# Exploring a helical minibinder for ribosomal protein eL19

The starting design was a 92-residue minibinder that laid its first and third helices against the archaeal large ribosomal subunit protein eL19. Every structure and binding outcome here is a prediction, with no experimental measurement behind it.

Target: MNLSAQRRLAARALKCGENRVFMDPFMSSEISTAITMRDINGLINSGVIKKRYATGISRSRAKMIHEQKKKGRRSGPGTRKGVGSAHQDPKETWITHIRSIRAFLKKLRDKQIIDTAVYQTYYALAKGGNFKNTGQLKRYMQDKGVLKKEKAQKSKK

Starting binder: DEEEEEEEEERQEMARLIIINLIYAIRKGYRLLSPENRRRLEEEVEEFIRKAEALAEEEEISKEEVERIFNEADELFMEMEQALIEDIRRHQ

Co-folded model of the target and the binder:
């Protein structure tokens, strides 16, 4: 499948060389339908396209692109609303996310709904930030047809 | 057989996908660590990344190599998870 145009667009969006563009091979058909920069940005936001890390010693520390935040007027009363914004600790979010993903995928493997290769693949994808939650992960796995609908046979225990 | 070659190429692409996502995830977790815990885990994280990046650049990656690097990443994730929990407790 020829994805060279998509790779070139992605390199432009990621501001890196084409050799540093990673494209999810499971999503190659979806990538092949991307024609515009908007399409490519969507794939980057979903984690289907990523920038490969440089060598571990290079100056590829996470360069934060300074984004100018537009200051808009606050129109809310300001007492209480949108309570969810009060506790976005990145450390707690990271821990909660990886624990829920691990538990979900382990359960599927223990019930033999997925095998070890599928477990490793989706565990890595989820850890890489490709899914917001386990619901999205499950839908993606269902769409890919990797979930077996079998009654688990407990051969031991 | 062209089907067998296609399947092997797909396995190689999947192996690289696994490795690259593990590297991303390790770097993300490492950046969340306190300076103290970053120093404590620095050598292990750098060694993992060096190994994983080298493996991802090989022309052929065996199933055993993928399983090994995956298991190393998983153990490192557990260590980083515990370190983050310690960091949260100390901050509170």
């Amino acid at each position: 499948m020829n994805l060279s145009a998509q790779r070139r667009l992605a390199a432009r969006a990621l501001k890196c060389g084409e050799n540093r563009v990673f494209m999810d091979p499971f999503m190659s058909s979806e990538i092949s339908t991307a024609i515009t920069m908007r399409d490519i940005n969507g794939l980057i936001n979903s984690g289907v396209i990523k920038k490969r890390y440089a060598t571990g010693i290079s100056r590829s520390r996470a360069k934060m692109i300074h984004e100018q935040k537009k200051k808009g007027r606050r129109s809310g009363p300001g007492t209480r609303k949108g309570v969810g914004s009060a506790h976005q600790d990145p450390k707690e979010t990271w821990i909660t996310h990886i624990r829920s993903i691990r538990a979900f995928l382990k359960k599927l493997r223990d019930k033999q709904i997925i095998d070890t290769a599928v477990y490793q693949t989706y565990y890595a994808l989820a850890k890489g930030g490709n899914f917001k939650n386990t619901g999205q992960l499950k839908r993606y796995m269902q769409d890919k047809g990797v979930l077996k609908k079998e009654k688990a046979q407990k051969s031991k225990k | 057989d062209e089907e067998e070659e296609e399947e092997e190429e797909e396995r190689q692409e999947m192996a690289r996908l696994i490795i690259i996502n593990l590297i991303y995830a390790i770097r993300k977790g490492y950046r969340l660590l306190s300076p103290e815990n970053r120093r404590r885990l620095e050598e292990e994280v750098e060694e993992f990344i060096r190994k994983a990046e080298a493996l991802a650049e090989e022309e052929e990656i065996s199933k055993e190599e993928v399983e090994r690097i995956f298991n190393e990443a998983d153990e490192l994730f557990m260590e980083m998870e515990q370190a983050l929990i310690e960091d949260i407790r100390r901050h509170q």

On the binder's first helix, Met14, Leu17, Ile18, Asn21, Leu22 and Ala25 lined the target stretch from Gln120 to Gly128, while Leu32 reached target Pro90, Lys91 and Trp94. The third helix met target Tyr123 through Phe70 and Asp74, and gathered Phe77, Met80 and Leu84 around target Trp94. Nearby, binder Glu81 formed salt bridges with target Arg99 and Arg102.

Each variant below carried mutations in the binder and was compared with the baseline, the best design up to that point.

## Arg27Met

The binder with Arg27Met roughly matched the baseline in predicted binding. Neither arginine nor methionine kept a steady hold on the target from this first-helix position, so removing the charge apparently cost little. The binder shifted in the model, and the mutation was not kept.

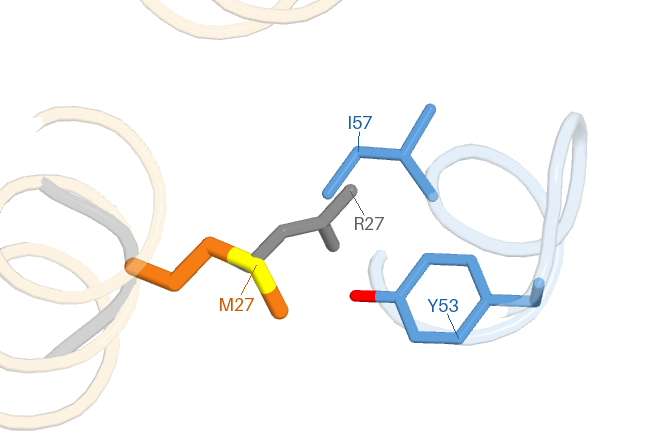
Arg27Met near target Tyr53 and Ile57, with the old side chain in gray, the new one in orange and target residues in blue. Here and below, any dashes link polar atoms that lie close in one sampled model; some don't hold up in repeat predictions, and the text doesn't count them.

## Asn21Ile + Arg31Trp + Glu81Trp

For predicted binding to the target, Asn21Ile + Arg31Trp + Glu81Trp was very harmful. Binder Asn21 had nestled against target Ala124, Leu125 and Gly128 and hydrogen-bonded to Asn130, while binder Glu81 had supplied salt bridges. Binder Arg31 had no regular partner.

The variant could not be placed reliably. Isoleucine's side chain cannot hydrogen-bond and tryptophan has no charge, so lost polar interactions are a plausible cause, though no single mutation can be blamed.

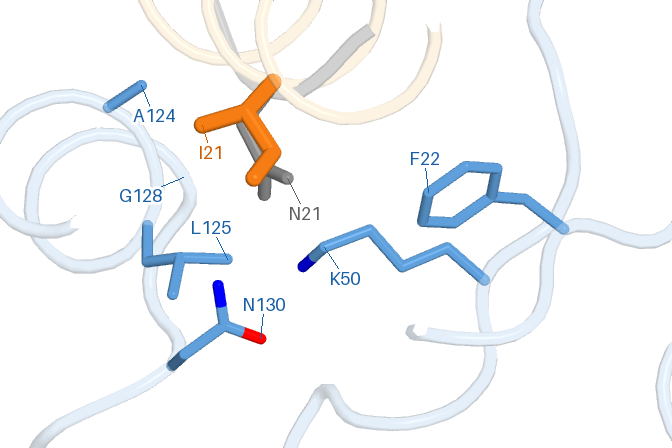
Asn21Ile overlaid on the earlier pose, among target residues including Ala124, Leu125, Gly128 and Asn130.

## Ile18Tyr + Glu53Arg + Phe77Leu

I'd call Ile18Tyr + Glu53Arg + Phe77Leu a predicted loser for binding the target. Binder Ile18 had rested on target Gln120, Thr121 and Ala124, and binder Phe77 on target Trp94 and Lys127. Glu53, on the second helix, lay outside the interface. The new arrangement was uncertain, but tyrosine may have crowded one site while the smaller leucine underfilled the other.

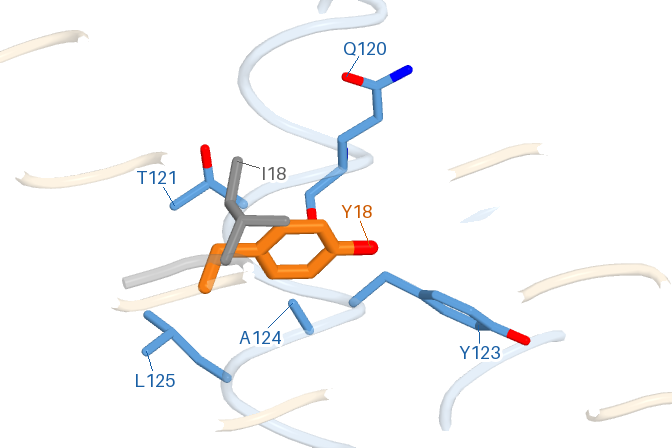
Ile18Tyr overlaid on the earlier pose, beside target Gln120, Thr121 and Ala124.

## Met78Tyr

When Met78Tyr was modeled, the stability of the complex was essentially unaffected. This third-helix methionine had only grazed target Arg102, and the tyrosine found no lasting partner as the binder shifted. With little apparently lost or gained, the starting design remained the baseline.

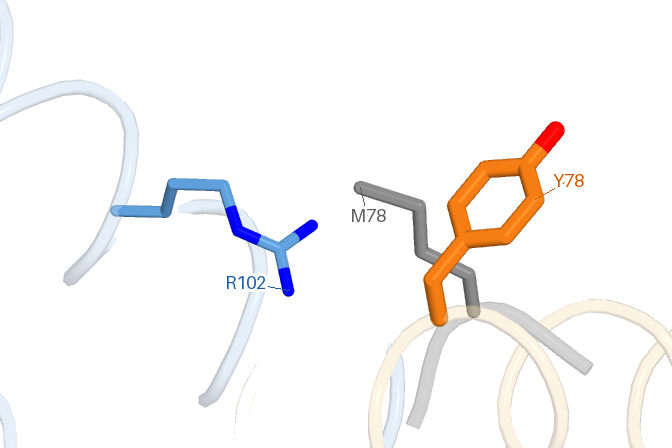
Met78Tyr beside target Arg102.

## Ile23Ala

The binder with Ile23Ala was predicted to bind about as well as the baseline. Its placement changed, but neither side chain engaged the target from this spot on the first helix. The bulk of isoleucine seemed unnecessary for binding, and the mutation was left behind.

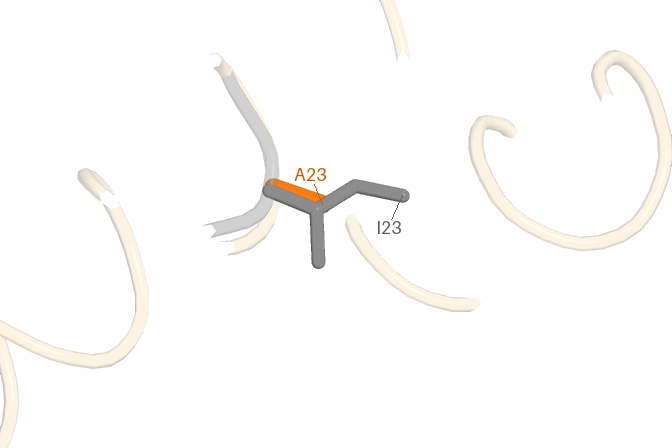
Ile23Ala, with no target residue close enough to draw.

## Glu81Val

For binding to the target, Glu81Val was computed to be harmful. The glutamate had lain against target Ile95 and Arg99, pairing its negative charge with Arg99 and Arg102. Valine is short and neutral and cannot form those salt bridges. No dependable pose emerged, but this isolated change suggests that the acid mattered.

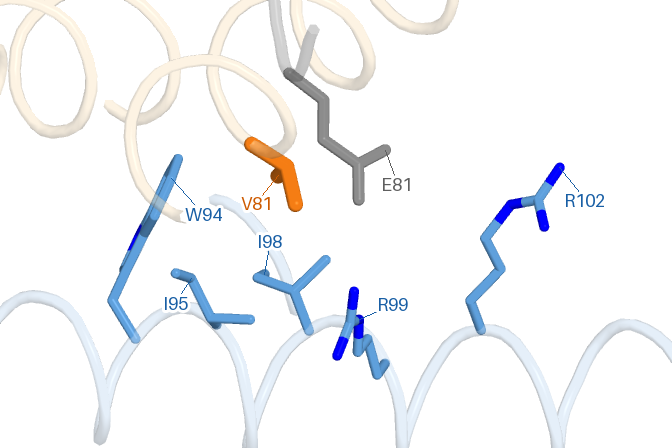
Glu81Val among target Trp94, Ile95, Ile98, Arg99 and Arg102.

## Ile23Leu + Arg31Val + Asp74Ser

I'd call Ile23Leu + Arg31Val + Asp74Ser a heavy loser in predicted binding. Of the replaced residues, only Asp74 had a consistent contact, a hydrogen bond to target Tyr123. Serine is shorter and uncharged and may have failed to maintain it. However, the variant's position was unresolved, and the other mutations could have contributed.

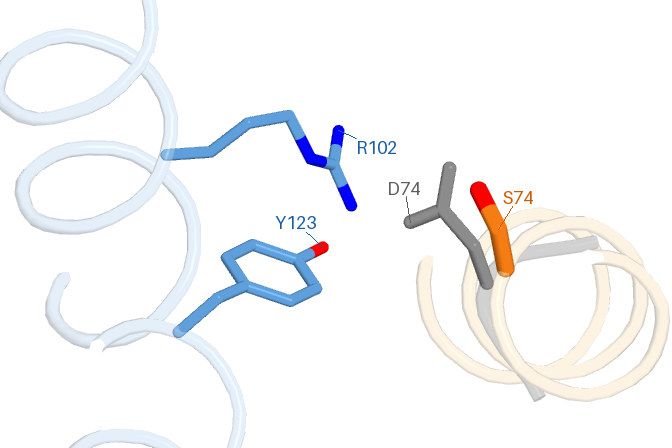
Asp74Ser overlaid on the earlier pose, near target Arg102 and Tyr123.

## Ala25Leu

When Ala25Leu was modeled, the complex with the target was destabilized. The small first-helix alanine had sat directly against target Lys127. Leucine probably needed more room than this close approach allowed, although the model gave no trustworthy placement to confirm a clash.

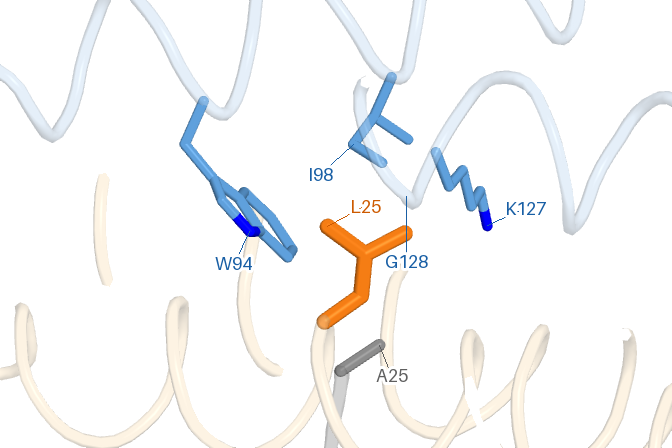
Ala25Leu near target Trp94, Ile98, Lys127 and Gly128.

## Arg90Ala

The binder with Arg90Ala came out about level with the baseline in predicted binding. Position 90, near the end of the third helix, had no stable target contact before or after. The binder moved without apparent benefit, and the baseline stayed as it was.

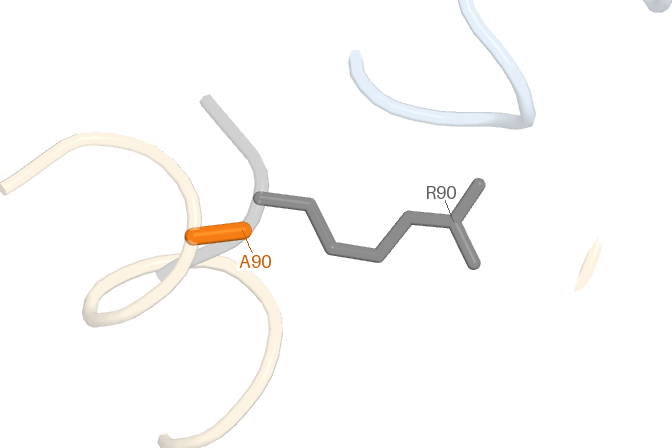
Arg90Ala, with no target residue within drawing range.

## Phe70Leu

For modeled binding, Phe70Leu was harmful. The binder's phenylalanine had pressed against target Tyr119, Gln120 and Tyr123. Leucine is also hydrophobic, but lacks the broad, flat ring that likely suited this aromatic patch. Where the variant would sit remained unclear.

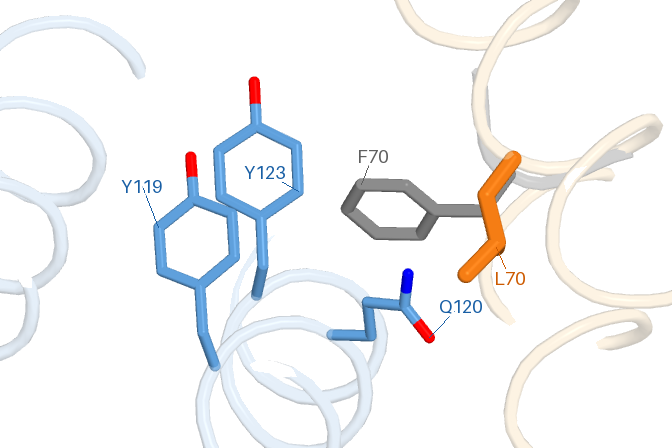
Phe70Leu overlaid on the earlier pose, with target Tyr119, Gln120 and Tyr123.

## Ile23His + Glu81Lys + Ile85Trp

I'd call Ile23His + Glu81Lys + Ile85Trp a loser for predicted binding, by a wide margin. Binder Ile23 had been outside the interface, and Ile85 had only brushed target Ile95 and Arg99. Glu81Lys put a positive charge where the target offered Arg99 and Arg102, making repulsion a reasonable suspect. With simultaneous changes and no reliable pose, the histidine and bulky tryptophan could not be cleared either.

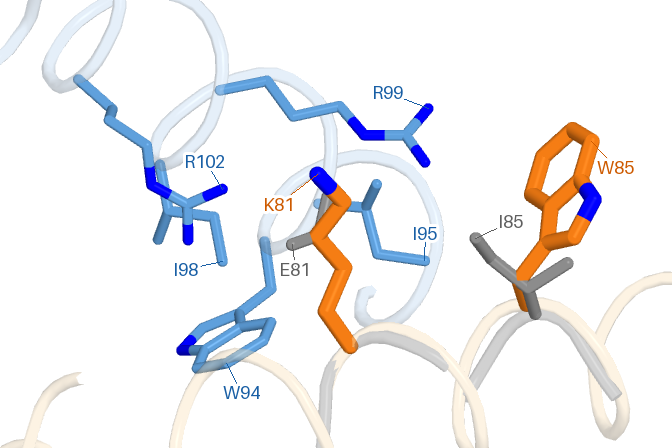
Glu81Lys and Ile85Trp overlaid on the earlier pose, near target Ile95, Arg99 and Arg102.

## Met14Ile + Met80Leu + Ile85Glu

When Met14Ile + Met80Leu + Ile85Glu was modeled, the complex with the target was stabilized. Binder Ile14 touched target Thr121 more lightly than methionine had, and binder Leu80 preserved the contact with target Trp94. At position 85, a glancing contact became a salt bridge to target Arg99. The binder shifted, and its Glu81 lost packing against that arginine.

Extra acid beside a basic patch is an appealing explanation, though Ile85Glu was never tested alone. All three mutations entered the new baseline.

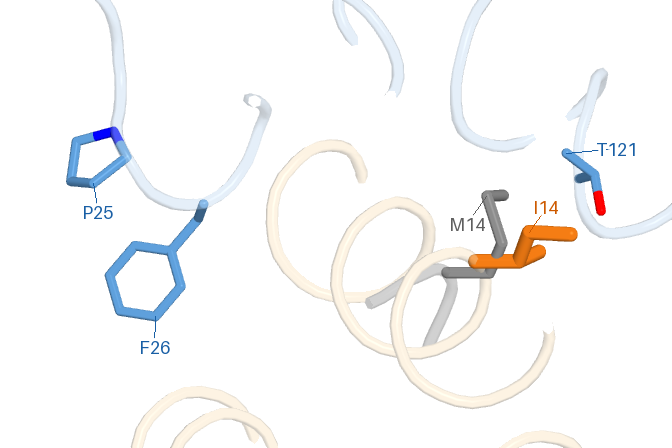
Met14Ile with target Pro25, Phe26 and Thr121.

## Met78Tyr on the updated baseline

This time, the binder with Met78Tyr was predicted to outbind the baseline. Where methionine had skimmed target Arg102, tyrosine lay against it and hydrogen-bonded to both Arg102 and Lys106. As the pose adjusted, binder Phe77 also gained contact with target Ile98.

The same mutation had been neutral in the starting design, so the intervening changes may have positioned the helix to let the ring and hydroxyl reach their partners. Tyr78 was carried forward.

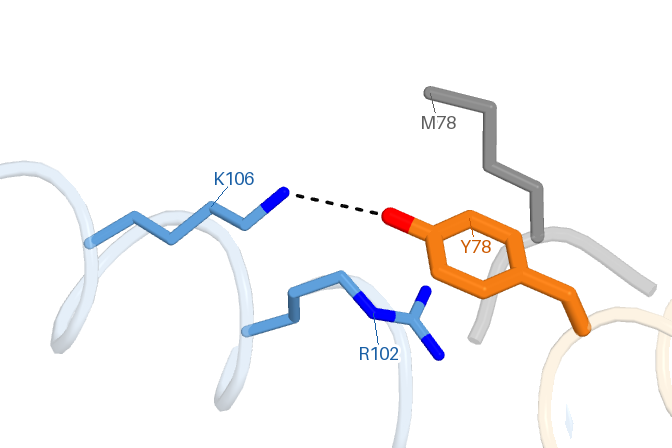
Met78Tyr with target Arg102 and Lys106.

## Tyr24Arg

For predicted binding, Tyr24Arg was inconsequential. Both side chains leaned on target Gly128 from the first helix, despite a shift in pose. Arginine's long stem could apparently stand in for the ring, and the baseline kept its tyrosine.

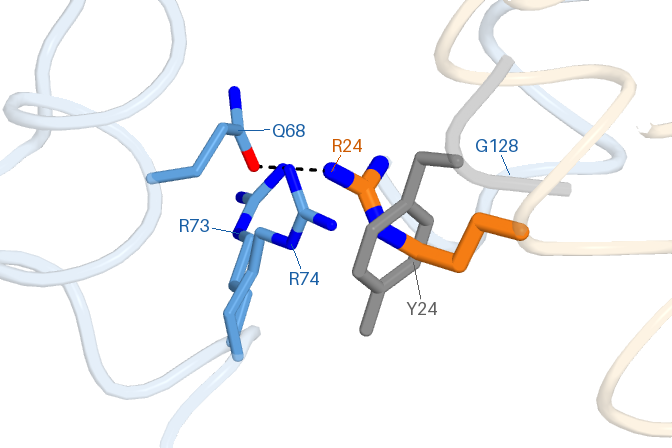
Tyr24Arg with target Gln68, Arg73, Arg74 and Gly128.

## Glu36Arg

I'd call Glu36Arg a predicted winner for binding the target. This charge reversal on the second helix came with a change in pose, but neither residue held a steady target contact, so the contacts do not explain the gain. Arg36 joined the baseline.

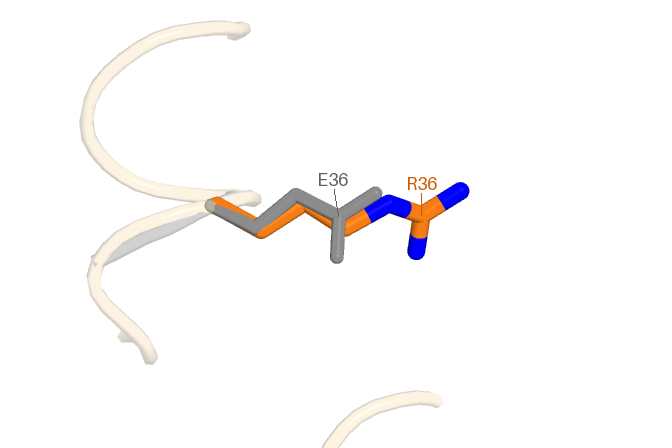
Glu36Arg, with no target residue near enough to show.

## Glu13Asp + Arg27Lys + Asp87Asn

When Glu13Asp + Arg27Lys + Asp87Asn was modeled, the complex was strongly destabilized. In the baseline, binder Glu13 hydrogen-bonded to the backbone of target Asn2 and Leu3, and rested against those residues and Ser28. Aspartate, one carbon shorter, kept none of this.

Binder Lys27 lost arginine's faint contact with target Asn19, binder Asn87 loosened against target Lys91, and binder Leu32 left target Pro90 as the pose moved. Lost reach at position 13 may have mattered, but the effects could not be separated. These seemingly conservative mutations were dropped.

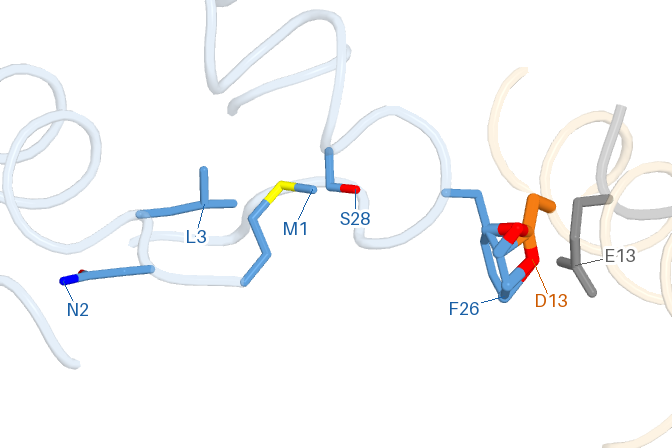
Glu13Asp with target Met1, Asn2, Leu3, Phe26 and Ser28.

## The final design

The best design combined Met14Ile + Glu36Arg + Met78Tyr + Met80Leu + Ile85Glu, and its predicted binding was far better than that of the starting design.

Final binder: DEEEEEEEEERQEIARLIIINLIYAIRKGYRLLSPRNRRRLEEEVEEFIRKAEALAEEEEISKEEVERIFNEADELFYELEQALEEDIRRHQ

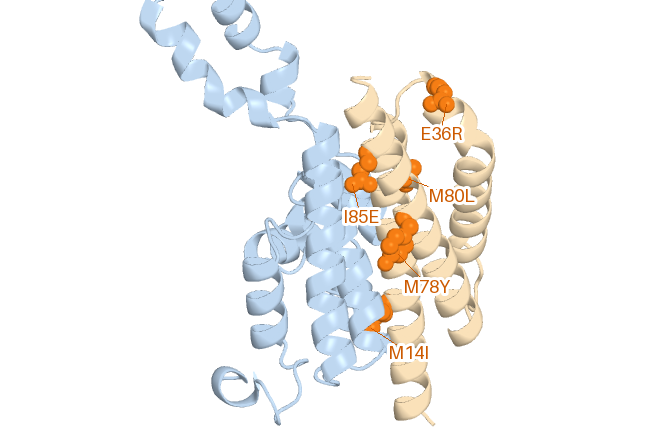
The final complex, with the target in pale blue, the binder in pale orange and the mutated side chains as orange spheres.

## What this target wants from a binder

The predictions favored an acidic third helix facing the target's arginines. In the final model, binder Asp74 paired with target Arg102, binder Glu85 with target Arg99, and binder Glu81 with both. Binder Tyr78 added packing and a hydrogen bond at target Arg102, although its bond to Lys106 did not persist and its benefit depended on the surrounding sequence.

They also favored closely fitted hydrophobic side chains: an aromatic ring at binder position 70 against target Tyr119 and Tyr123, and binder Leu32, Phe77, Leu80 and Leu84 around target Trp94. On the first helix, the preferred design kept Ile18 for packing, a small Ala25, and Asn21 and Glu13 for hydrogen bonds. Arg36 helped for reasons that remained unclear.

The clearest things to avoid, according to the single mutations modeled, were trading the acid at 81 for a hydrophobic residue, removing the ring at 70 and adding bulk at 25. The combined variants also argued, less directly, against shortening Glu13 or disturbing Ile18, Asn21, Asp74 and Phe77.